# Fitting a minibinder to XisI, side chain by side chain

A histidine on a helix of the bacterial protein XisI meets our 67-residue minibinder from several directions, touching its opening loop, first helix and third helix. From there, the binder's third helix runs past an acidic loop on the target and onto a set of strands.

The XisI target sequence: MDTLDGYRQVIRAVLNPYTQLAYANVDVRNLAAFDADTDQYVILSEGWNGQRHHHGCLIHIEIRNGKVWIQRDGTEDGIATELVAAGISETDIVLGFQEPSVRPHTGFAVA

The starting binder: ETIYEVIERQMKEFREALRAAKPSEIVDYLARLLEAAKGLIKKNPTAFFNKLGRLRGLFDYHLLKQN

Folding the sequences together gives this model.
């Protein structure tokens, strides 16, 4: 199995449980939108808090230039640590939500 | 720039942004999370820095949805 195929499997395995999250007191659900052809892996939140529509991206991961880019991370403890625990190398993860000049401080790859 | 200098700058920017934002439950929640996490700076500045980035991203995303 090629390394990136392994990473694709890990990303799916780490993200899928987020579709099972329940939100107290609101009618909101998480949905997975995964596309291996473009290597885009998204968890969306959608629903209603009373009359207020909630729609947004909880997690956005993409594979770009052989590395796993975290472009949005709305999780409390950080999705990067879950990816590492599941076997993705820290040197192959980029916290894309940080500007490049500060990425050396993340403990992950710069690009 | 050291990690502590980045943290100081980003915390200052985030606190200013939180104070300027329209009051809401999510803004209050993010402000409380930021303050509760400060103890981590001494123990694990890298983990705090990474959390600070995630919290700022959630805040920025929330502001986009308001408008």
């Amino acid at each position: 199995m090629d390394t990136l195929d392994g990473y694709r499997q890990v990303i799916r395995a780490v993200l899928n449980p987020y579709t099972q999250l329940a939100y107290a007191n609101v009618d909101v659900r998480n949905l997975a939108a995964f596309d291996a052809d473009t290597d885009q892996y998204v968890i969306l939140s959608e629903g209603w808090n009373g009359q207020r529509h909630h729609h947004g991206c909880l997690i956005h991961i993409e594979i770009r230039n052989g590395k796993v880019w975290i472009q949005r991370d709305g999780t409390e403890d950080g999705i990067a640590t879950e990816l590492v625990a599941a076997g993705i190398s820290e040197t192959d993860i980029v916290l894309g939500f940080q500007e490049p000049s500060v990425r050396p401080h993340t403990g992950f790859a710069v690009a | 720039e050291t990690i502590y200098e980045v943290i100081e700058r980003q915390m200052k920017e985030f606190r200013e942004a939180l104070r300027a934002a329209k009051p809401s439950e999510i803004v209050d929640y993010l402000a409380r999370l930021l303050e509760a996490a400060k103890g981590l700076i001494k123990k694990n500045p890298t983990a705090f820095f990474n959390k600070l980035g995630r919290l700022r991203g959630l805040f920025d995303y929330h502001l986009l949805k308001q408008n």

Each variant is compared with the working design, the best one so far. The structures are computer models, and the binding effects are predicted from them, not measured.

## N50T

Here's my read on N50T: probably a large loss in predicted affinity. N50, in the binder's third helix, rests against target L95 and T106 and hydrogen-bonds to the T106 backbone. Threonine is shorter and branched, so it may not reach that backbone, though the variant has no reliable pose to check. N50 stays.

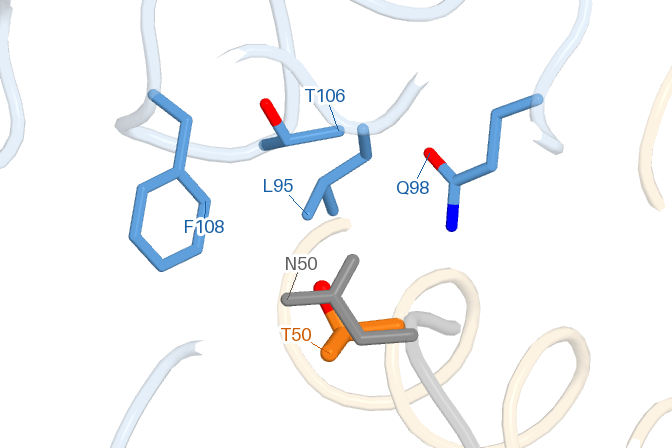
N50T near target L95, Q98, T106 and F108, with the old side chain gray, the new one orange and target residues blue. Here and below, any dashes link polar atoms that lie close in one sampled model; the text counts only contacts that most of the models share.

## N50Q

Relative to the working design, N50Q greatly weakens the modelled association. Glutamine keeps the amide but carries it one carbon farther out. Its placement is uncertain, but the result suggests that the bond to target T106 depends on reach as well as chemistry.

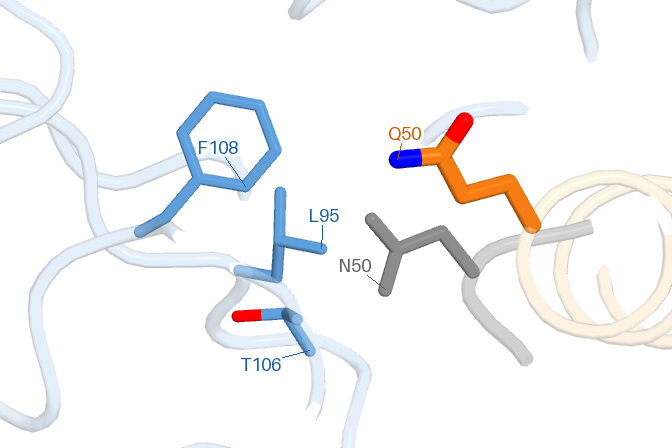
N50Q beside target L95, T106 and F108.

## I3V

What I3V does, basically, is reduce predicted binding. I3, in the binder's first helix, leans on target H105, the histidine we began with. Valine is a carbon smaller and may cover less of the ring, although the model cannot place it with confidence.

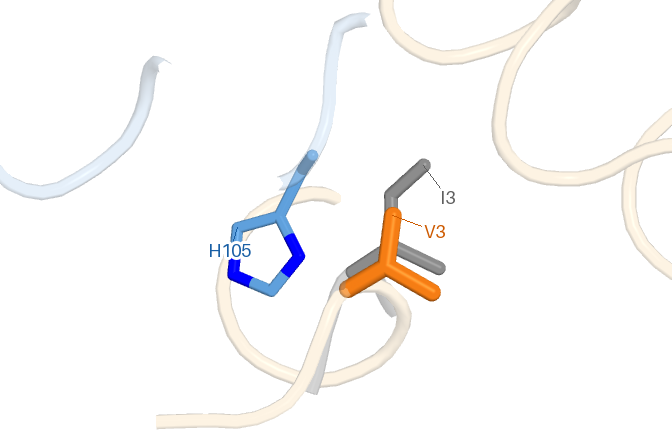
I3V next to target H105.

## T2Y

As for T2Y, the binder ends up binding worse in the prediction. T2, in the binder's opening loop, only grazes target H105. With so little contact to lose and no dependable pose for the tyrosine, the contacts don't explain the drop.

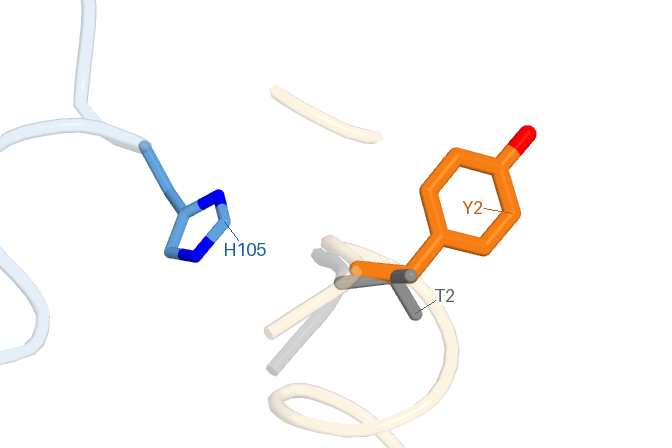
T2Y next to target H105.

## N50S

N50S is predicted to be very detrimental to binding, relative to the working design. No trustworthy pose emerges, but serine is plausibly too short to match asparagine's contacts with target L95 and T106. Like threonine and glutamine, it is polar, so polarity alone seems insufficient here.

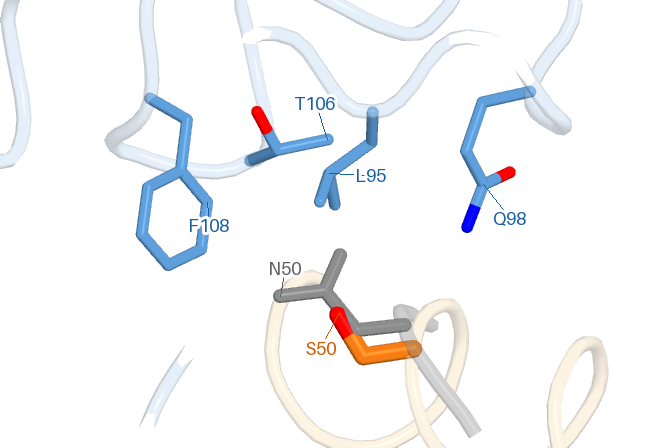
N50S among target L95, Q98, T106 and F108.

## V6M and Y61A

Together, V6M and Y61A make the computed interaction much weaker than the working design's. Binder V6, in the first helix, touches target V102. Binder Y61, in the third, lies against target G56 and R72 and hydrogen-bonds to the C57 backbone. Losing that ring and hydroxyl could be costly, but the pose is unresolved and methionine may share the blame.

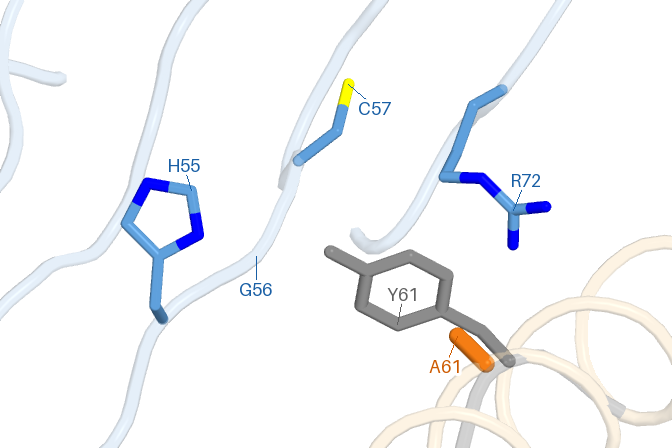
Y61A, with the variant laid onto the earlier design's pose, near target H55, G56, C57 and R72.

## Q10H

My read on Q10H is a probable loss in predicted affinity. Q10, in the binder's first helix, just brushes target Q98 and V102. A rigid ring might fit less easily than a flexible amide, but these faint contacts and an uncertain new pose offer no firm explanation.

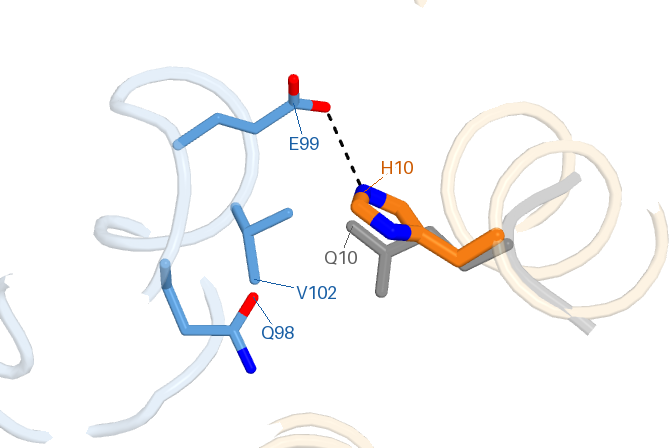
Q10H near target Q98, E99 and V102.

## R9H and Y61I

Relative to the working design, R9H with Y61I weakens the predicted association. R9, in the binder's first helix, forms a salt bridge with target E99, which a shorter, mostly neutral histidine would struggle to keep. Isoleucine lacks the aromatic ring and hydroxyl that Y61 presents around target C57. Either change could matter, and the model settles on no clear pose.

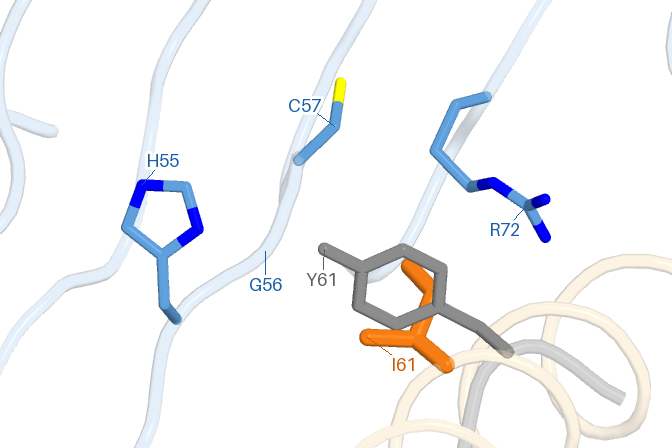
Y61I beside target H55, G56, C57 and R72.

## T2S and F49Q

What T2S and F49Q do together is sharply reduce predicted binding. Binder T2 hardly meets the target, whereas F49, in the third helix, nestles against target Q98, V102, H105 and T106. Trading that broad hydrophobic ring for an amide is the likelier cause, but neither change is tested alone and the new contacts are unknown.

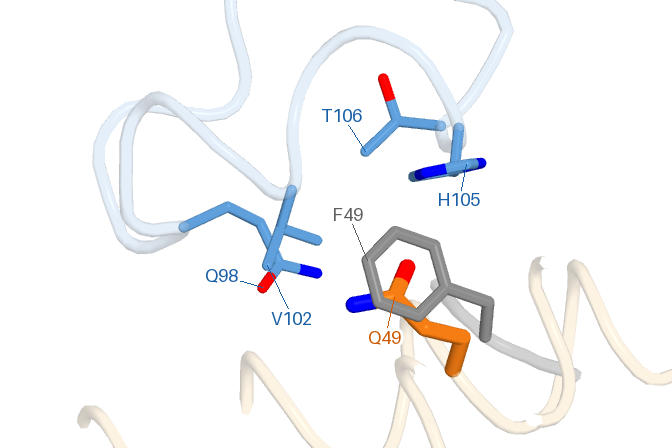
F49Q among target Q98, V102, H105 and T106.

## E1V and G53V

As for E1V with G53V, the binder is expected to end up binding far worse. Binder E1 hydrogen-bonds to target H105 through its backbone, as valine could also do. G53, in the third helix, skims target F97 and Q98, where valine might crowd the interface. That remains a guess, given paired changes and no reliable pose. The starting binder is still the working design.

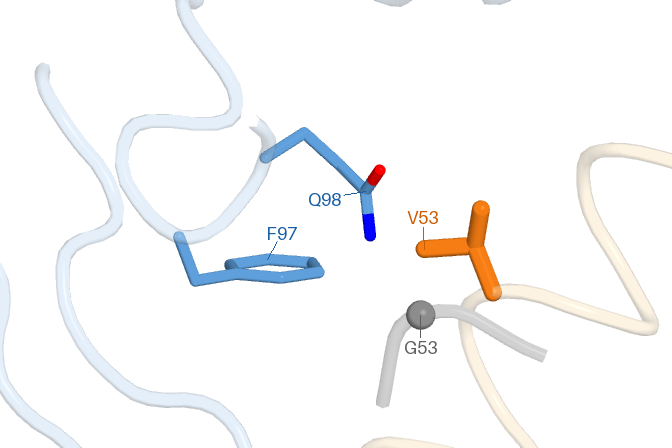
G53V beside target F97 and Q98.

## R54N

R54N is predicted to be highly beneficial for binding, relative to the working design. In the binder's third helix, R54 lies against target D73, G78 and F97 and hydrogen-bonds to the E76 backbone. Asparagine keeps only the G78 contact.

The surrounding interface shifts, however. Binder Y29 now touches and hydrogen-bonds to target E76, and binder K51 forms a salt bridge with target D77. Meanwhile binder T46, N50 and G57 lose contacts with target T106, L95 and R72, respectively. Arginine looks a natural partner for an acidic loop, but its bulk may have kept its neighbors from engaging. R54N is carried forward.

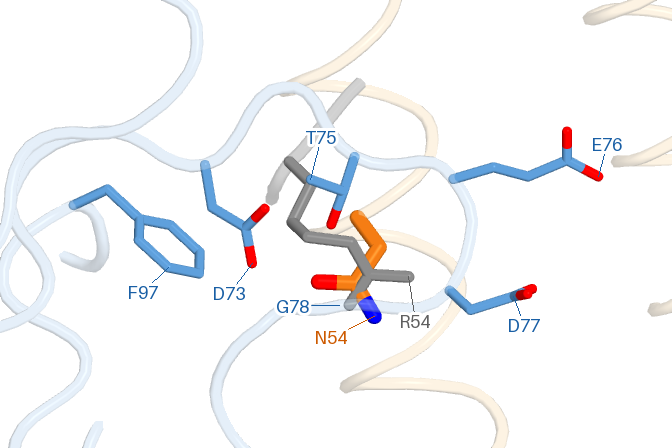
R54N with target D73, T75, E76, D77, G78 and F97.

## R9Y

Relative to the new working design, R9Y makes the modelled interaction weaker. The binder's salt bridge to target E99 disappears, and tyrosine makes only glancing contact with E99 and V102. Positive charge seems to be what counts, consistent with the earlier variant containing R9H. R9 stays.

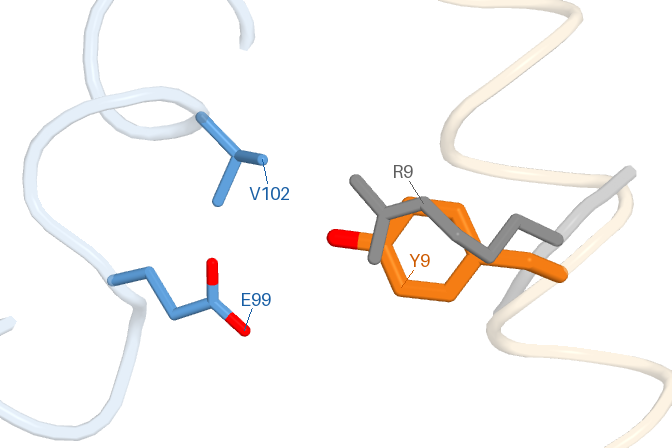
R9Y near target E99 and V102.

## L33R and K65F

Here's my read on L33R with K65F: probably a gain in predicted affinity. In the binder's second helix, L33 merely touches target E76, while arginine forms a salt bridge with it. Late in the third helix, K65 touches target H54, while phenylalanine reaches Y23 and V28 as well. Binder L55 also settles against target E76.

Both charge pairing and broader hydrophobic contact could help, and this variant cannot separate them. Both changes join the working design.

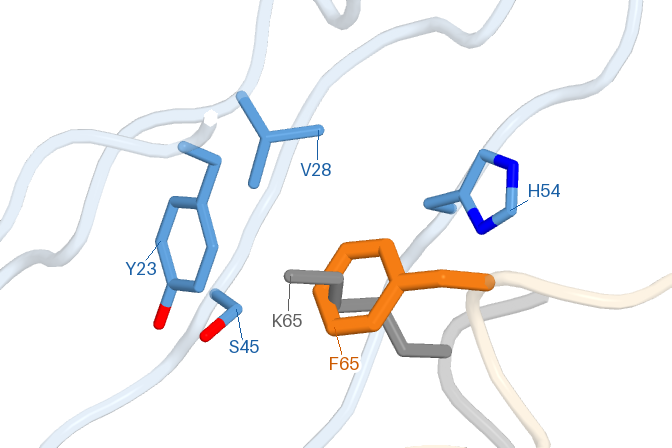
K65F, with the old binder laid onto the new pose, near target Y23, V28, S45 and H54.

## L64Q

Relative to the working design, L64Q strengthens the computed association. L64, in the binder's third helix, sits against target G56. Glutamine keeps that contact and adds a hydrogen bond to the backbone of target C57. Its amide probably helps by satisfying a polar group on the strand, which leucine's side chain cannot do. L64Q is kept.

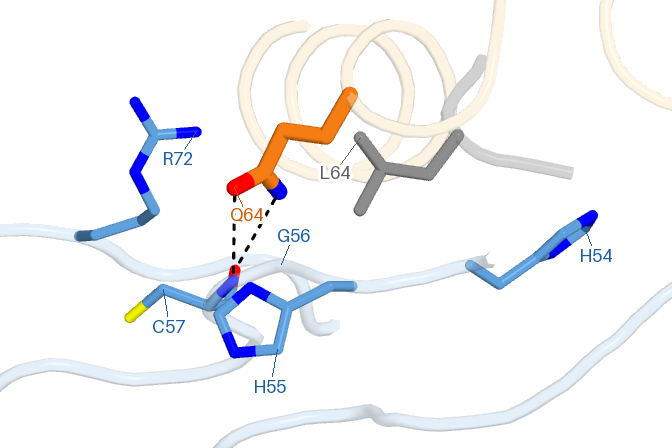
L64Q alongside target H54, H55, G56, C57 and R72.

## L55E

What L55E does, basically, is reduce predicted binding. L55, in the binder's third helix, rests on target E76, but glutamate finds no lasting contact. Binder Y29 also stops packing against E76, and binder K51 loses both its hydrogen bond to the E76 backbone and its salt bridge with D77. A new contact between binder Y61 and target G74 does not make up the difference. Repulsion from the acidic loop is the likely reason, and L55 stays.

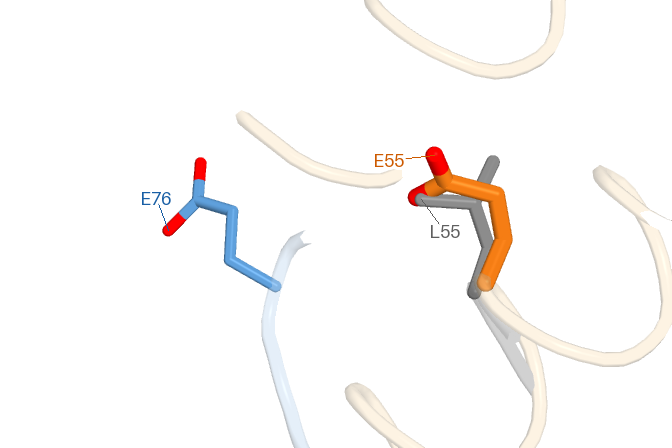
L55E next to target E76.

## N67M

As for N67M, the binder is predicted to bind about as well as before. Either side chain, at the binder's tail end, only grazes target R52. Elsewhere, binder K51 swaps its hydrogen bond to the target E76 backbone for a salt bridge with that residue, and binder F65 loses contact with target H55 and G56. The position seems too peripheral to matter much, and the change is not kept.

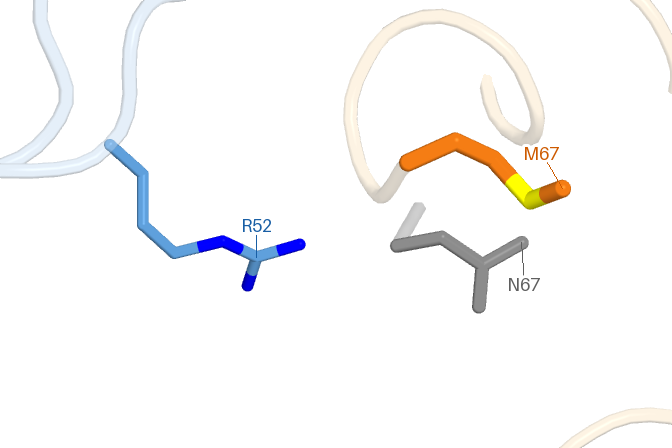
N67M next to target R52.

## The resulting design

The best design carries L33R, R54N, L64Q and K65F. It is predicted to bind far better than the start, with a confidently modelled interface.

Its sequence: ETIYEVIERQMKEFREALRAAKPSEIVDYLARRLEAAKGLIKKNPTAFFNKLGNLRGLFDYHLQFQN

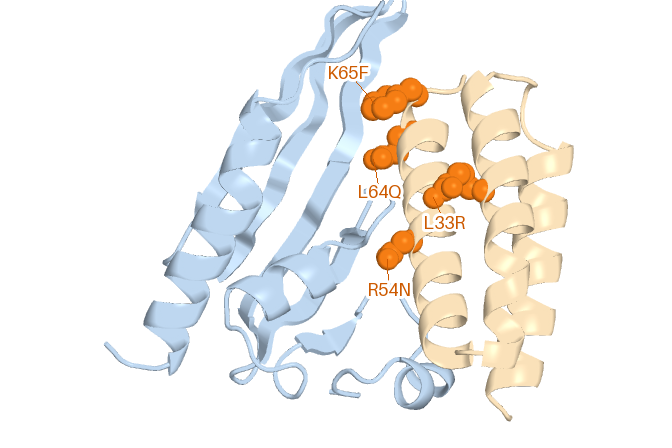
The whole final complex, with the target pale blue, the binder pale orange and side chains that differ from the start as orange spheres.

## What XisI wants from a binder

Around the target helix bearing V102, H105 and T106, the predictions favor hydrophobic cover with well-placed polar groups. That means isoleucine over valine at binder position 3, arginine at 9 to pair with target E99, and asparagine at 50 to bond to the T106 backbone. T2 and Q10 fare better than the rings tried in their place. Keeping F49 aromatic and G53 small also looks wise, though that evidence comes from paired changes.

At the target's acidic E76 and D77, the predictions favor a compact asparagine over arginine at binder position 54. Around it, Y29 supplies a hydrogen bond, R33 and K51 supply positive charge, and L55 supplies a nonpolar surface.

Along the target strand from H54 to C57, they favor glutamine at binder position 64 to bond with the backbone and, less certainly, aromatic rings at 61 and 65.

The models argue against near substitutes for N50, against giving up the charge at position 9, and against an acidic side chain at 55, where it faces the target's own acids.